Client: The target is a DUF309 domain-containing protein from Nitratifractor.

Target sequence: MPRENEDLDGALRAFCHCLSRGEFFEAHEVLEEAWHPLRRRNDPLASPVKGLINAAIAFEHLRRKRPKSRRVAAMAMEGYLKRIRREKRLDAAYELVESLRRSWEI

Starting minibinder: MKKRKSDNLSDEEILKEFMDELDDIIDEPYSESFKVDTIVIMFEEEFSEEIKKEKLSELKEKLKSLKKSKNYSKKKYKLVKKIYKTLKKRL

A model of the two together, with the target as the first chain:
């Protein structure tokens, strides 16, 4: 699938699609592309979107199952938790991340 | 009385664990951005602000070691250098 949705709303839909399929590395990649413009213009959404990217990083390290993967995932998850912001555009992504946190026990 | 906790690792032991995990991650088939993001997260969460400058200089020594290695890898060197520069900008 081409990455035609470099704007935030399209990237958030692709992010949620990847998370639902267990494609955590791909979820990181698609949202990272949309994050850079937000960061450059100091958009208030840059921080919570970076949090969602960190959650994908956490789940990918859990999937790796290396000896220190859970510790690395926990560090990334803290990056998600400290950036949570009430934002309607992010609700679907937050719900999915919180469901995955329950499934992966993190 | 807390005589045996994982949190009681010495600074040298914490640095060794960080460097070992860094080495594991840079060899994985991930994108450059994913590797940088992971290692930056690890550094910022593992080391307090008080010791970050010292630990950043240890990463610079890692760069020197990579350059002197008889198994030198330009790709690994450039990746670790990007991580170093990213962290230095955040100090």
């Amino acid at each position: 699938m081409p990455r035609e949705n470099e704007d935030l709303d399209g990237a958030l839909r692709a992010f949620c699609h990847c998370l639902s399929r267990g494609e955590f590395f791909e979820a990181h990649e698609v949202l990272e592309e949309a994050w850079h413009p937000l960061r450059r213009r100091n958009d208030p959404l840059a921080s919570p979107v970076k949090g969602l990217i960190n959650a994908a990083i956490a789940f990918e390290h859990l999937r790796r199952k290396r000896p220190k993967s859970r510790r690395v995932a926990a560090m990334a998850m803290e990056g998600y938790l400290k950036r949570i912001r009430r934002e309607k555009r992010l609700d679907a992504a937050y719900e999915l991340v919180e469901s995955l946190r329950r499934s992966w026990e993190i | 009385m807390k005589k045996r906790k994982s949190d009681n690792l010495s600074d040298e032991e914490i640095l060794k664990e960080f460097m070992d995990e860094l080495d594991d991650i840079i060899d994985e088939p991930y994108s450059e951005s994913f590797k940088v993001d992971t290692i930056v997260i690890m550094f910022e969460e593992e080391f307090s602000e008080e010791i970050k400058k010292e630990k950043l200089s240890e990463l610079k020594e890692k760069l020197k070691s990579l350059k002197k290695s008889k198994n030198y890898s330009k790709k690994k060197y450039k990746l670790v250098k990007k991580i170093y520069k990213t962290l230095k900008k955040r100090l």

Consultant: All the structures and binding outcomes here are computed, and none is measured.

Client: What does methionine in place of the binder's Glu28 do?

Consultant: Glu28, in a loop, forms a salt bridge with target Arg64. The swap is predicted to improve binding and is carried forward. Met28 lies against target Arg64 and Arg66, whose long side chains probably offer a surface for nonpolar packing as well as a charge.

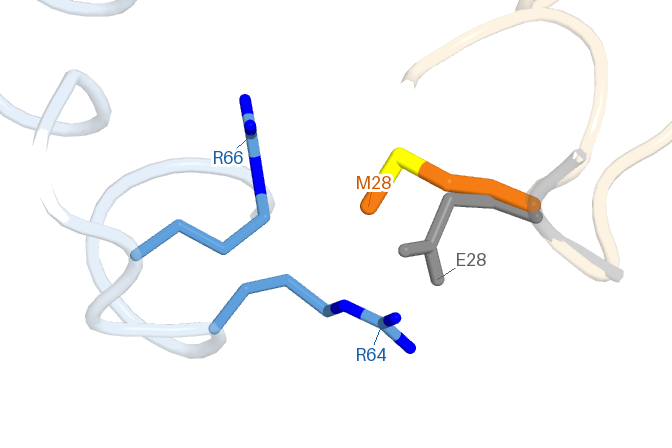
Methionine in place of Glu28 beside target Arg64 and Arg66, with the old side chain gray, the new one orange and target residues blue. Here and below, any dashes link polar atoms that lie close in one sampled model; the text goes by what most predictions agree on, which may be fewer bonds.

Client: What about isoleucine in place of Phe34, tyrosine in place of Thr38 and phenylalanine in place of Glu46?

Consultant: All sit in helix 2. Phe34 touches target Phe25, His28, Ile57, Glu60 and His61, Thr38 hydrogen-bonds to that same His61, and Glu46 pairs with target Arg71. This variant is predicted to impair binding severely against the best design so far. No reliable pose emerges, and no single swap can be blamed.

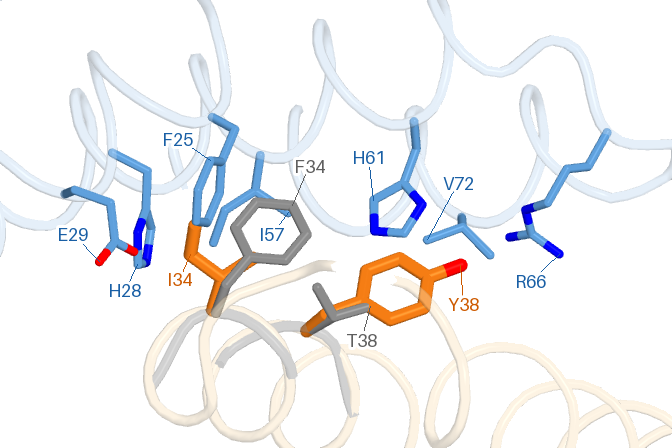
Isoleucine in place of Phe34 and tyrosine in place of Thr38, overlaid on the earlier pose near target Phe25 and His61.

Client: And arginine in place of Asp37?

Consultant: From helix 2, Asp37 hydrogen-bonds to the target's His28, pairs with its Lys50 and touches its Ile57, despite the like charge of its Glu32 nearby. Arginine is predicted to impair binding greatly. It pairs with target Glu32, but the binder shifts and its Tyr30 loses a hydrogen bond to target Glu60. A long, positive side chain seems to fit poorly.

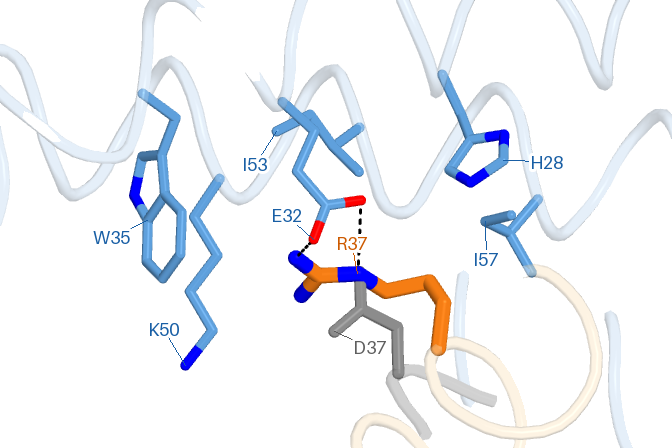
Arginine in place of Asp37, among target His28, Glu32 and Lys50.

Client: How does glutamine in place of Ser33 fare?

Consultant: This helix 2 serine only grazes target His28, Glu29 and Glu32. The swap is predicted to impair binding sharply. Gln33 rests on target Glu32, which hardly explains the loss.

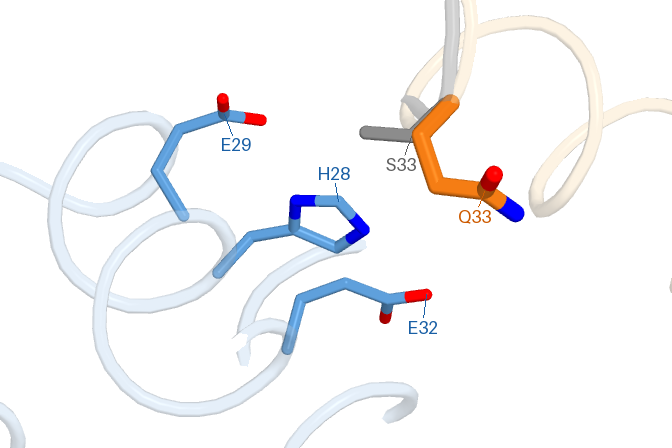
Glutamine in place of Ser33, near target His28, Glu29 and Glu32.

Client: Suppose we put aspartate in place of Glu44 and alanine in place of Glu45?

Consultant: In helix 2, Glu44 has no lasting contact, while Glu45 touches the target's Met75 and pairs with its Lys82. Together the swaps are predicted to improve binding, so both join Met28. Ala45 still touches target Met75, and Asp44 remains free. A small nonpolar group may suit that methionine, though neither swap is tested alone.

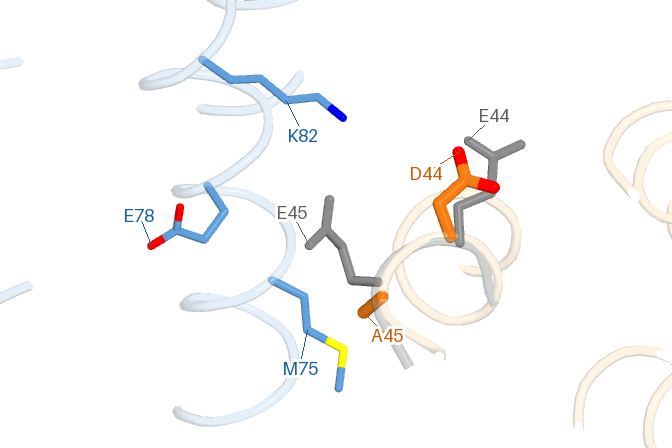
Aspartate in place of Glu44 and alanine in place of Glu45, near target Met75 and Lys82.

Client: What comes of tyrosine in place of Glu17 and proline in place of Ser31?

Consultant: Glu17, in helix 1, brushes target Lys68 and Arg71. Ser31, in the loop, touches the target's Phe25 and hydrogen-bonds to its Glu29. The pair is predicted to impair binding heavily. Tyr17 lies along both basic residues and hydrogen-bonds to the arginine, but Pro31 lacks the serine's hydrogen bond, which may outweigh that gain.

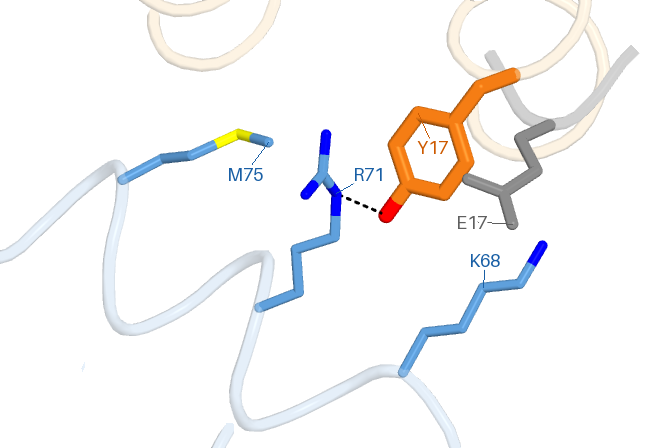
Tyrosine in place of Glu17, beside target Lys68 and Arg71.

Client: And phenylalanine in place of Lys5?

Consultant: Lys5, in the N-terminal loop, makes no stable contact. Predicted binding is essentially unchanged, so the swap is set aside. Phe5 covers target Ala74, Met75 and Glu78, and its backbone hydrogen-bonds to target Arg71. Why this brings no gain is unclear.

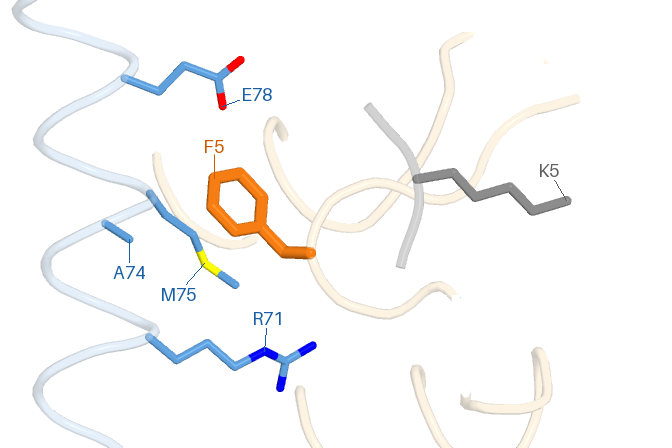
Phenylalanine in place of Lys5 near target Arg71, Ala74, Met75 and Glu78, with the old binder overlaid on the new pose.

Client: What about tyrosine in place of Ser33 with methionine in place of Ala45?

Consultant: Ser33 skims target His28, Glu29 and Glu32, and Ala45 touches target Met75. This combination is predicted to impair binding greatly. Tyr33 reaches target Glu32 and His36, and Met45 meets target Arg71 and Met75. Given the glutamine result, position 33 may need to stay small.

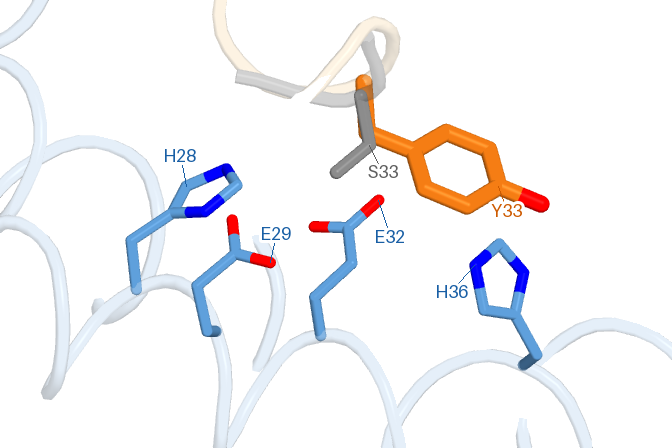
Tyrosine in place of Ser33, beside target Glu32 and His36.

Client: How about glycine in place of Tyr30 and glutamate in place of Asp37?

Consultant: The loop's Tyr30 touches target Phe25, Glu60 and Arg64, hydrogen-bonding to the glutamate, while Asp37 links target His28 and Lys50. The variant is predicted to impair binding. Gly30 only grazes target Arg64, and Glu37 keeps the salt bridge but loses the bond to the histidine. Either loss could be responsible.

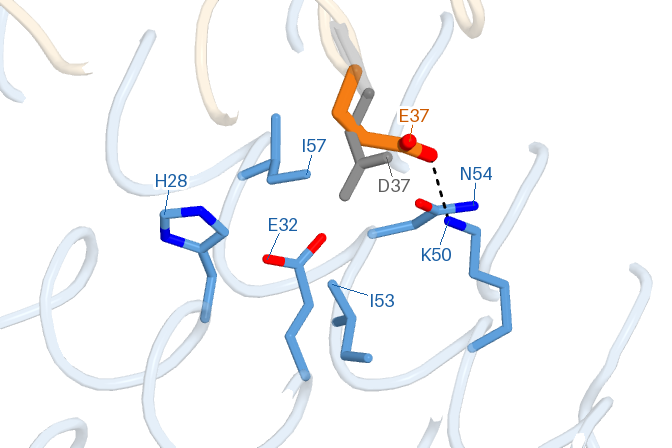
Glutamate in place of Asp37, near target His28, Lys50 and Ile57.

Client: Take alanine in place of Asp24, alanine in place of Pro29 and isoleucine in place of Tyr30.

Consultant: Asp24 in helix 1 and Pro29 in the loop lightly touch target Arg66 and Arg64 respectively, while Tyr30 engages target Phe25, Glu60 and Arg64. These swaps are predicted to impair binding severely, leaving no trustworthy pose. Losing the tyrosine is a plausible but unproven cause.

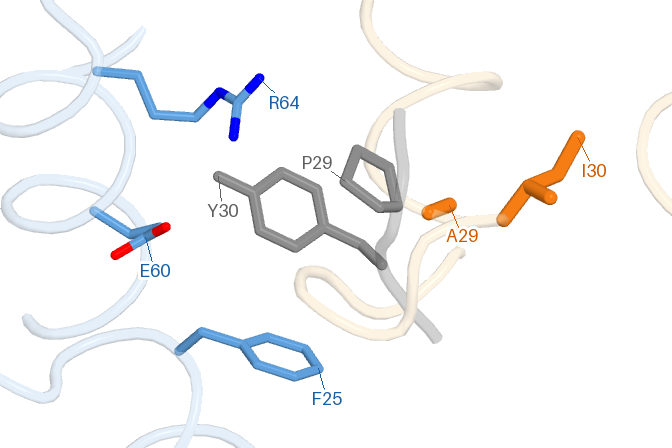
Alanine in place of Pro29 and isoleucine in place of Tyr30, overlaid on the earlier pose near target Phe25, Glu60 and Arg64.

Client: What of tryptophan in place of Met1, glutamine in place of Met28 and histidine in place of Asp37?

Consultant: The terminal Met1 has no regular partner, Met28 now touches target Arg66, and Asp37 holds target His28 and Lys50. The set is predicted to impair binding strongly. Trp1 reaches target Ala74 and Gln28 retains the arginine, but His37 trades both polar partners for target Glu32. Binder Tyr30 also loses contacts, as with Arg37, suggesting that position 37 helps seat the loop.

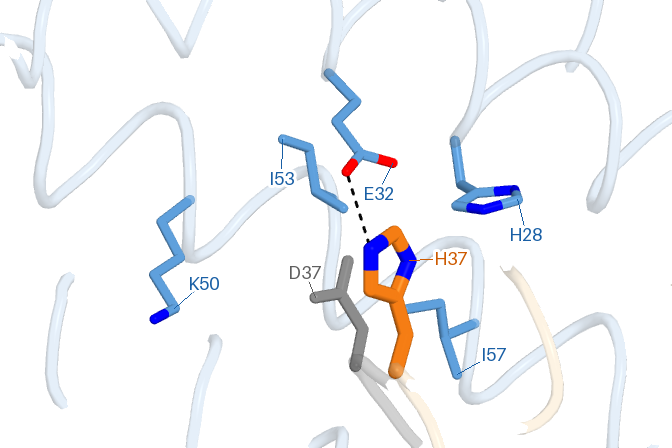
Histidine in place of Asp37, among target His28, Glu32 and Lys50.

Client: And phenylalanine in place of Lys5, isoleucine in place of Asp24 and leucine in place of Glu46?

Consultant: At this stage neither Lys5 nor Glu46 has a persistent contact, and Asp24 just brushes target Arg66. The trio is predicted to improve binding and becomes part of the best design so far. Phe5 repeats its earlier contacts, Leu46 joins it on target Met75, and Ile24 stays peripheral. Binder Glu17 gains a salt bridge to target Arg71. Since Phe5 alone is neutral, the gain seems to need at least one other swap, perhaps through shared burial of the methionine.

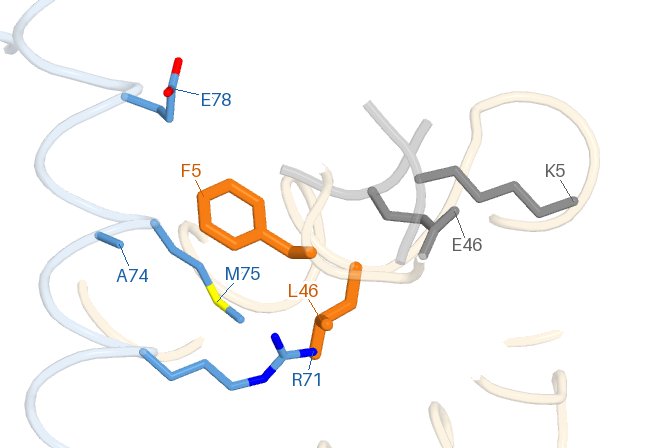
Phenylalanine in place of Lys5 and leucine in place of Glu46 near target Arg71 and Met75, with the old binder overlaid on the new pose.

Client: What happens with asparagine in place of Leu15, isoleucine in place of Glu21 and methionine in place of Leu46?

Consultant: In helix 1, Leu15 has no firm target contact, while Glu21 pairs with the target's Arg66 and touches its Lys68 and Val72. Leu46 rests on target Met75. The variant is predicted to impair binding greatly. Met46 keeps that contact, but Ile21 retains only the lysine, and binder Phe5 loses much of its hold. Asn15, still off the interface, might unsettle the binder's fold.

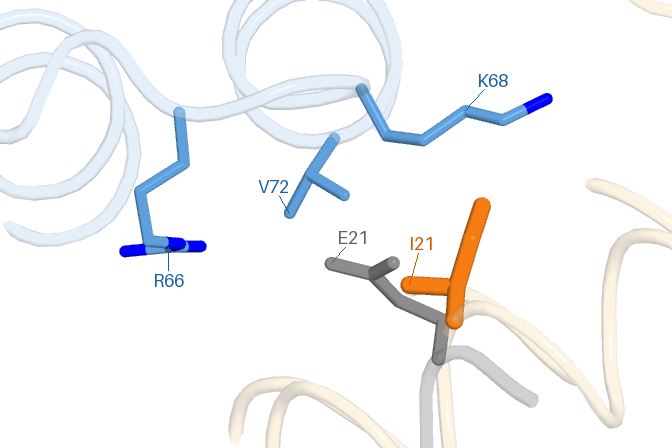
Isoleucine in place of Glu21, near target Arg66, Lys68 and Val72.

Client: And isoleucine in place of Glu21 with serine in place of Thr38 and threonine in place of Ile83?

Consultant: Glu21 pairs with target Arg66, Thr38 both touches and hydrogen-bonds to target His61, and Ile83 in helix 4 is off the interface. These are predicted to impair binding sharply. Ile21 meets target Lys68, Val72 and Met75 without the salt bridge, and Ser38 keeps only the hydrogen bond. Threonine's methyl group may matter, or Thr83 may weaken the fold.

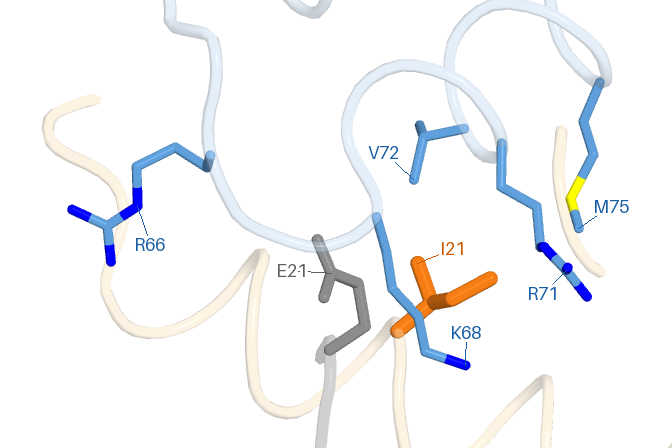
Isoleucine in place of Glu21, beside target Lys68, Val72 and Met75.

Client: How does methionine in place of Ile41 do?

Consultant: Ile41, in helix 2, nestles among target Asn54, Ile57, Met75 and Ala76. Methionine is predicted to impair binding. It keeps only target Met75 and Ala76, so an unbranched chain apparently fills this spot less well.

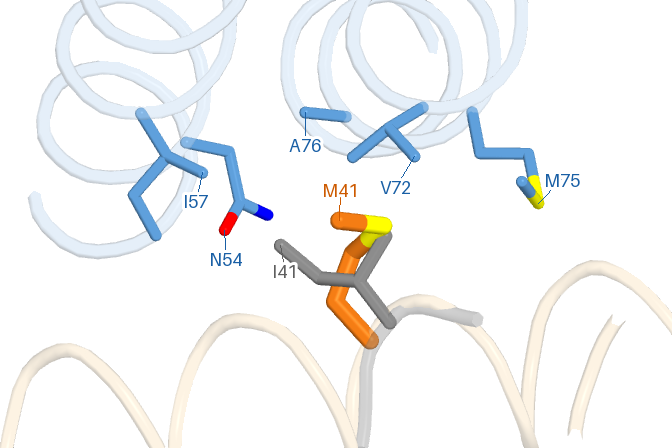
Methionine in place of Ile41, among target Asn54, Ile57, Met75 and Ala76.

Client: And valine in place of Ile41?

Consultant: Starting from the same isoleucine contacts, this swap is also predicted to impair binding. Val41 touches the target's Asn54 and Ala76 but misses its Ile57 and Met75. The site seems to need both branching and reach.

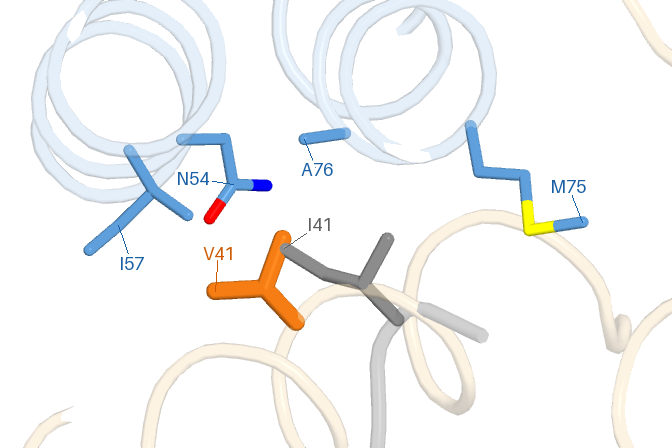
Valine in place of Ile41, among target Asn54, Ile57, Met75 and Ala76.

Client: Consider leucine in place of Glu21, lysine in place of Ile24 and asparagine in place of Met42.

Consultant: Glu21 pairs with target Arg66, which Ile24 grazes, and Met42 in helix 2 covers target Val72 and Met75. The swaps are predicted to impair binding severely, and the pose is uncertain. Extra positive charge near basic residues, or a polar amide on a nonpolar patch, could be responsible.

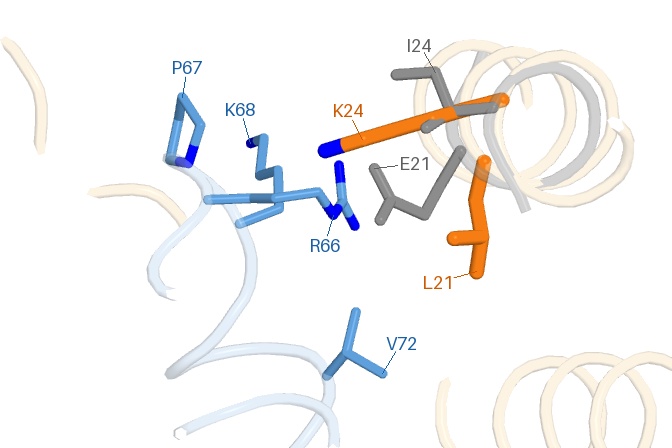
Leucine in place of Glu21 and lysine in place of Ile24, overlaid on the earlier pose near target Arg66 and Lys68.

Client: What about isoleucine in place of Glu17, aspartate in place of Glu21 and asparagine in place of Asp37?

Consultant: Glu17 forms salt bridges with target Lys68 and Arg71, Glu21 with target Arg66, and Asp37 with target Lys50. This variant is predicted to impair binding heavily. Ile17 touches target Arg71, and Asp21 switches to that arginine. Asn37 leaves the target's His28 and Lys50 for its Glu32, again hinting that the aspartate matters.

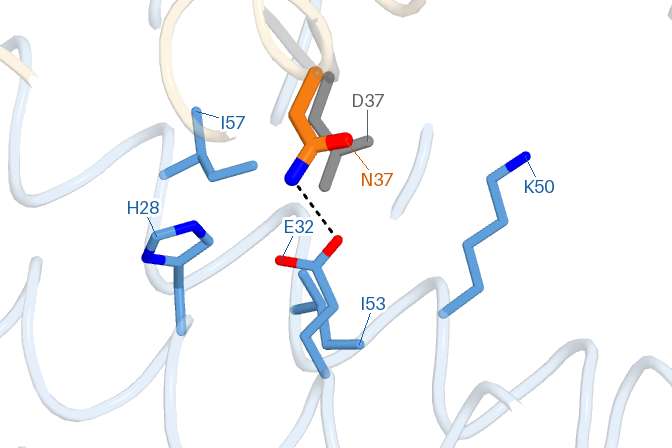
Asparagine in place of Asp37, near target His28, Glu32 and Lys50.

Client: And aspartate in place of Glu17, isoleucine in place of Glu21 and valine in place of Met42?

Consultant: The glutamates make those same salt bridges, and Met42 covers target Val72 and Met75. Binding is predicted to stay about level, so the swaps are not kept. Asp17 and Val42 preserve their predecessors' contacts, while Ile21 touches target Lys68 and Val72. The salt bridge at position 21 thus looks dispensable here, and Ile21 alone may not explain the earlier losses.

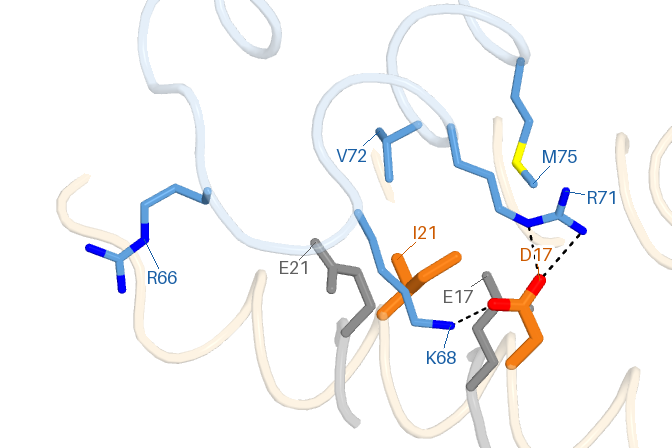
Aspartate in place of Glu17 and isoleucine in place of Glu21, near target Lys68, Arg71 and Val72.

Client: Which design is best overall?

Consultant: The one carrying Phe5, Ile24, Met28, Asp44, Ala45 and Leu46. Together these swaps are predicted to improve binding greatly over the start, with a confidently modelled interface.

Final sequence: MKKRFSDNLSDEEILKEFMDELDIIIDMPYSESFKVDTIVIMFDALFSEEIKKEKLSELKEKLKSLKKSKNYSKKKYKLVKKIYKTLKKRL

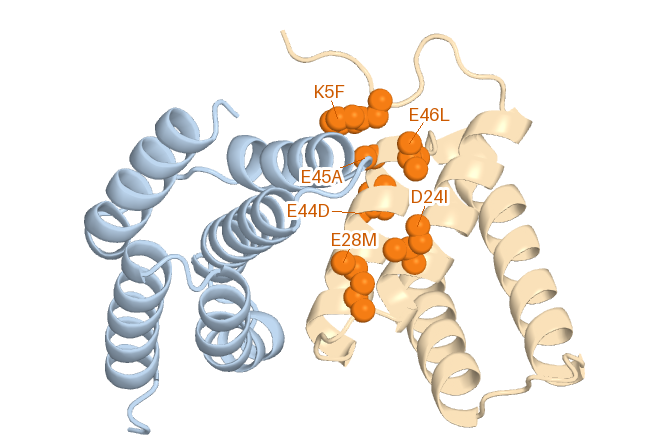
The whole final complex, with the target pale blue, the binder pale orange and side chains that differ from the start as orange spheres.

Client: So what does this target want from a binder?

Consultant: The predictions favor an interface centered on binder helix 2. It has aromatic Phe34 against target Phe25, His28 and Ile57, a short acid at 37 for target His28 and Lys50, Thr38 on target His61, and isoleucine at 41. In the preceding loop, they favor methionine at 28 against the target's arginines, with Tyr30 and Ser31 hydrogen-bonding to target Glu60 and Glu29.

Around target Met75 they favor nonpolar side chains at binder positions 5, 42, 45 and 46, and an acid at 17 for target Lys68 and Arg71, though that support comes from combined swaps. They argue against enlarging Ser33, replacing Asp37 or Ile41, and probably against removing the rings at 30 and 34. Added contacts alone do not ensure better predicted binding, especially when these central ones are disturbed.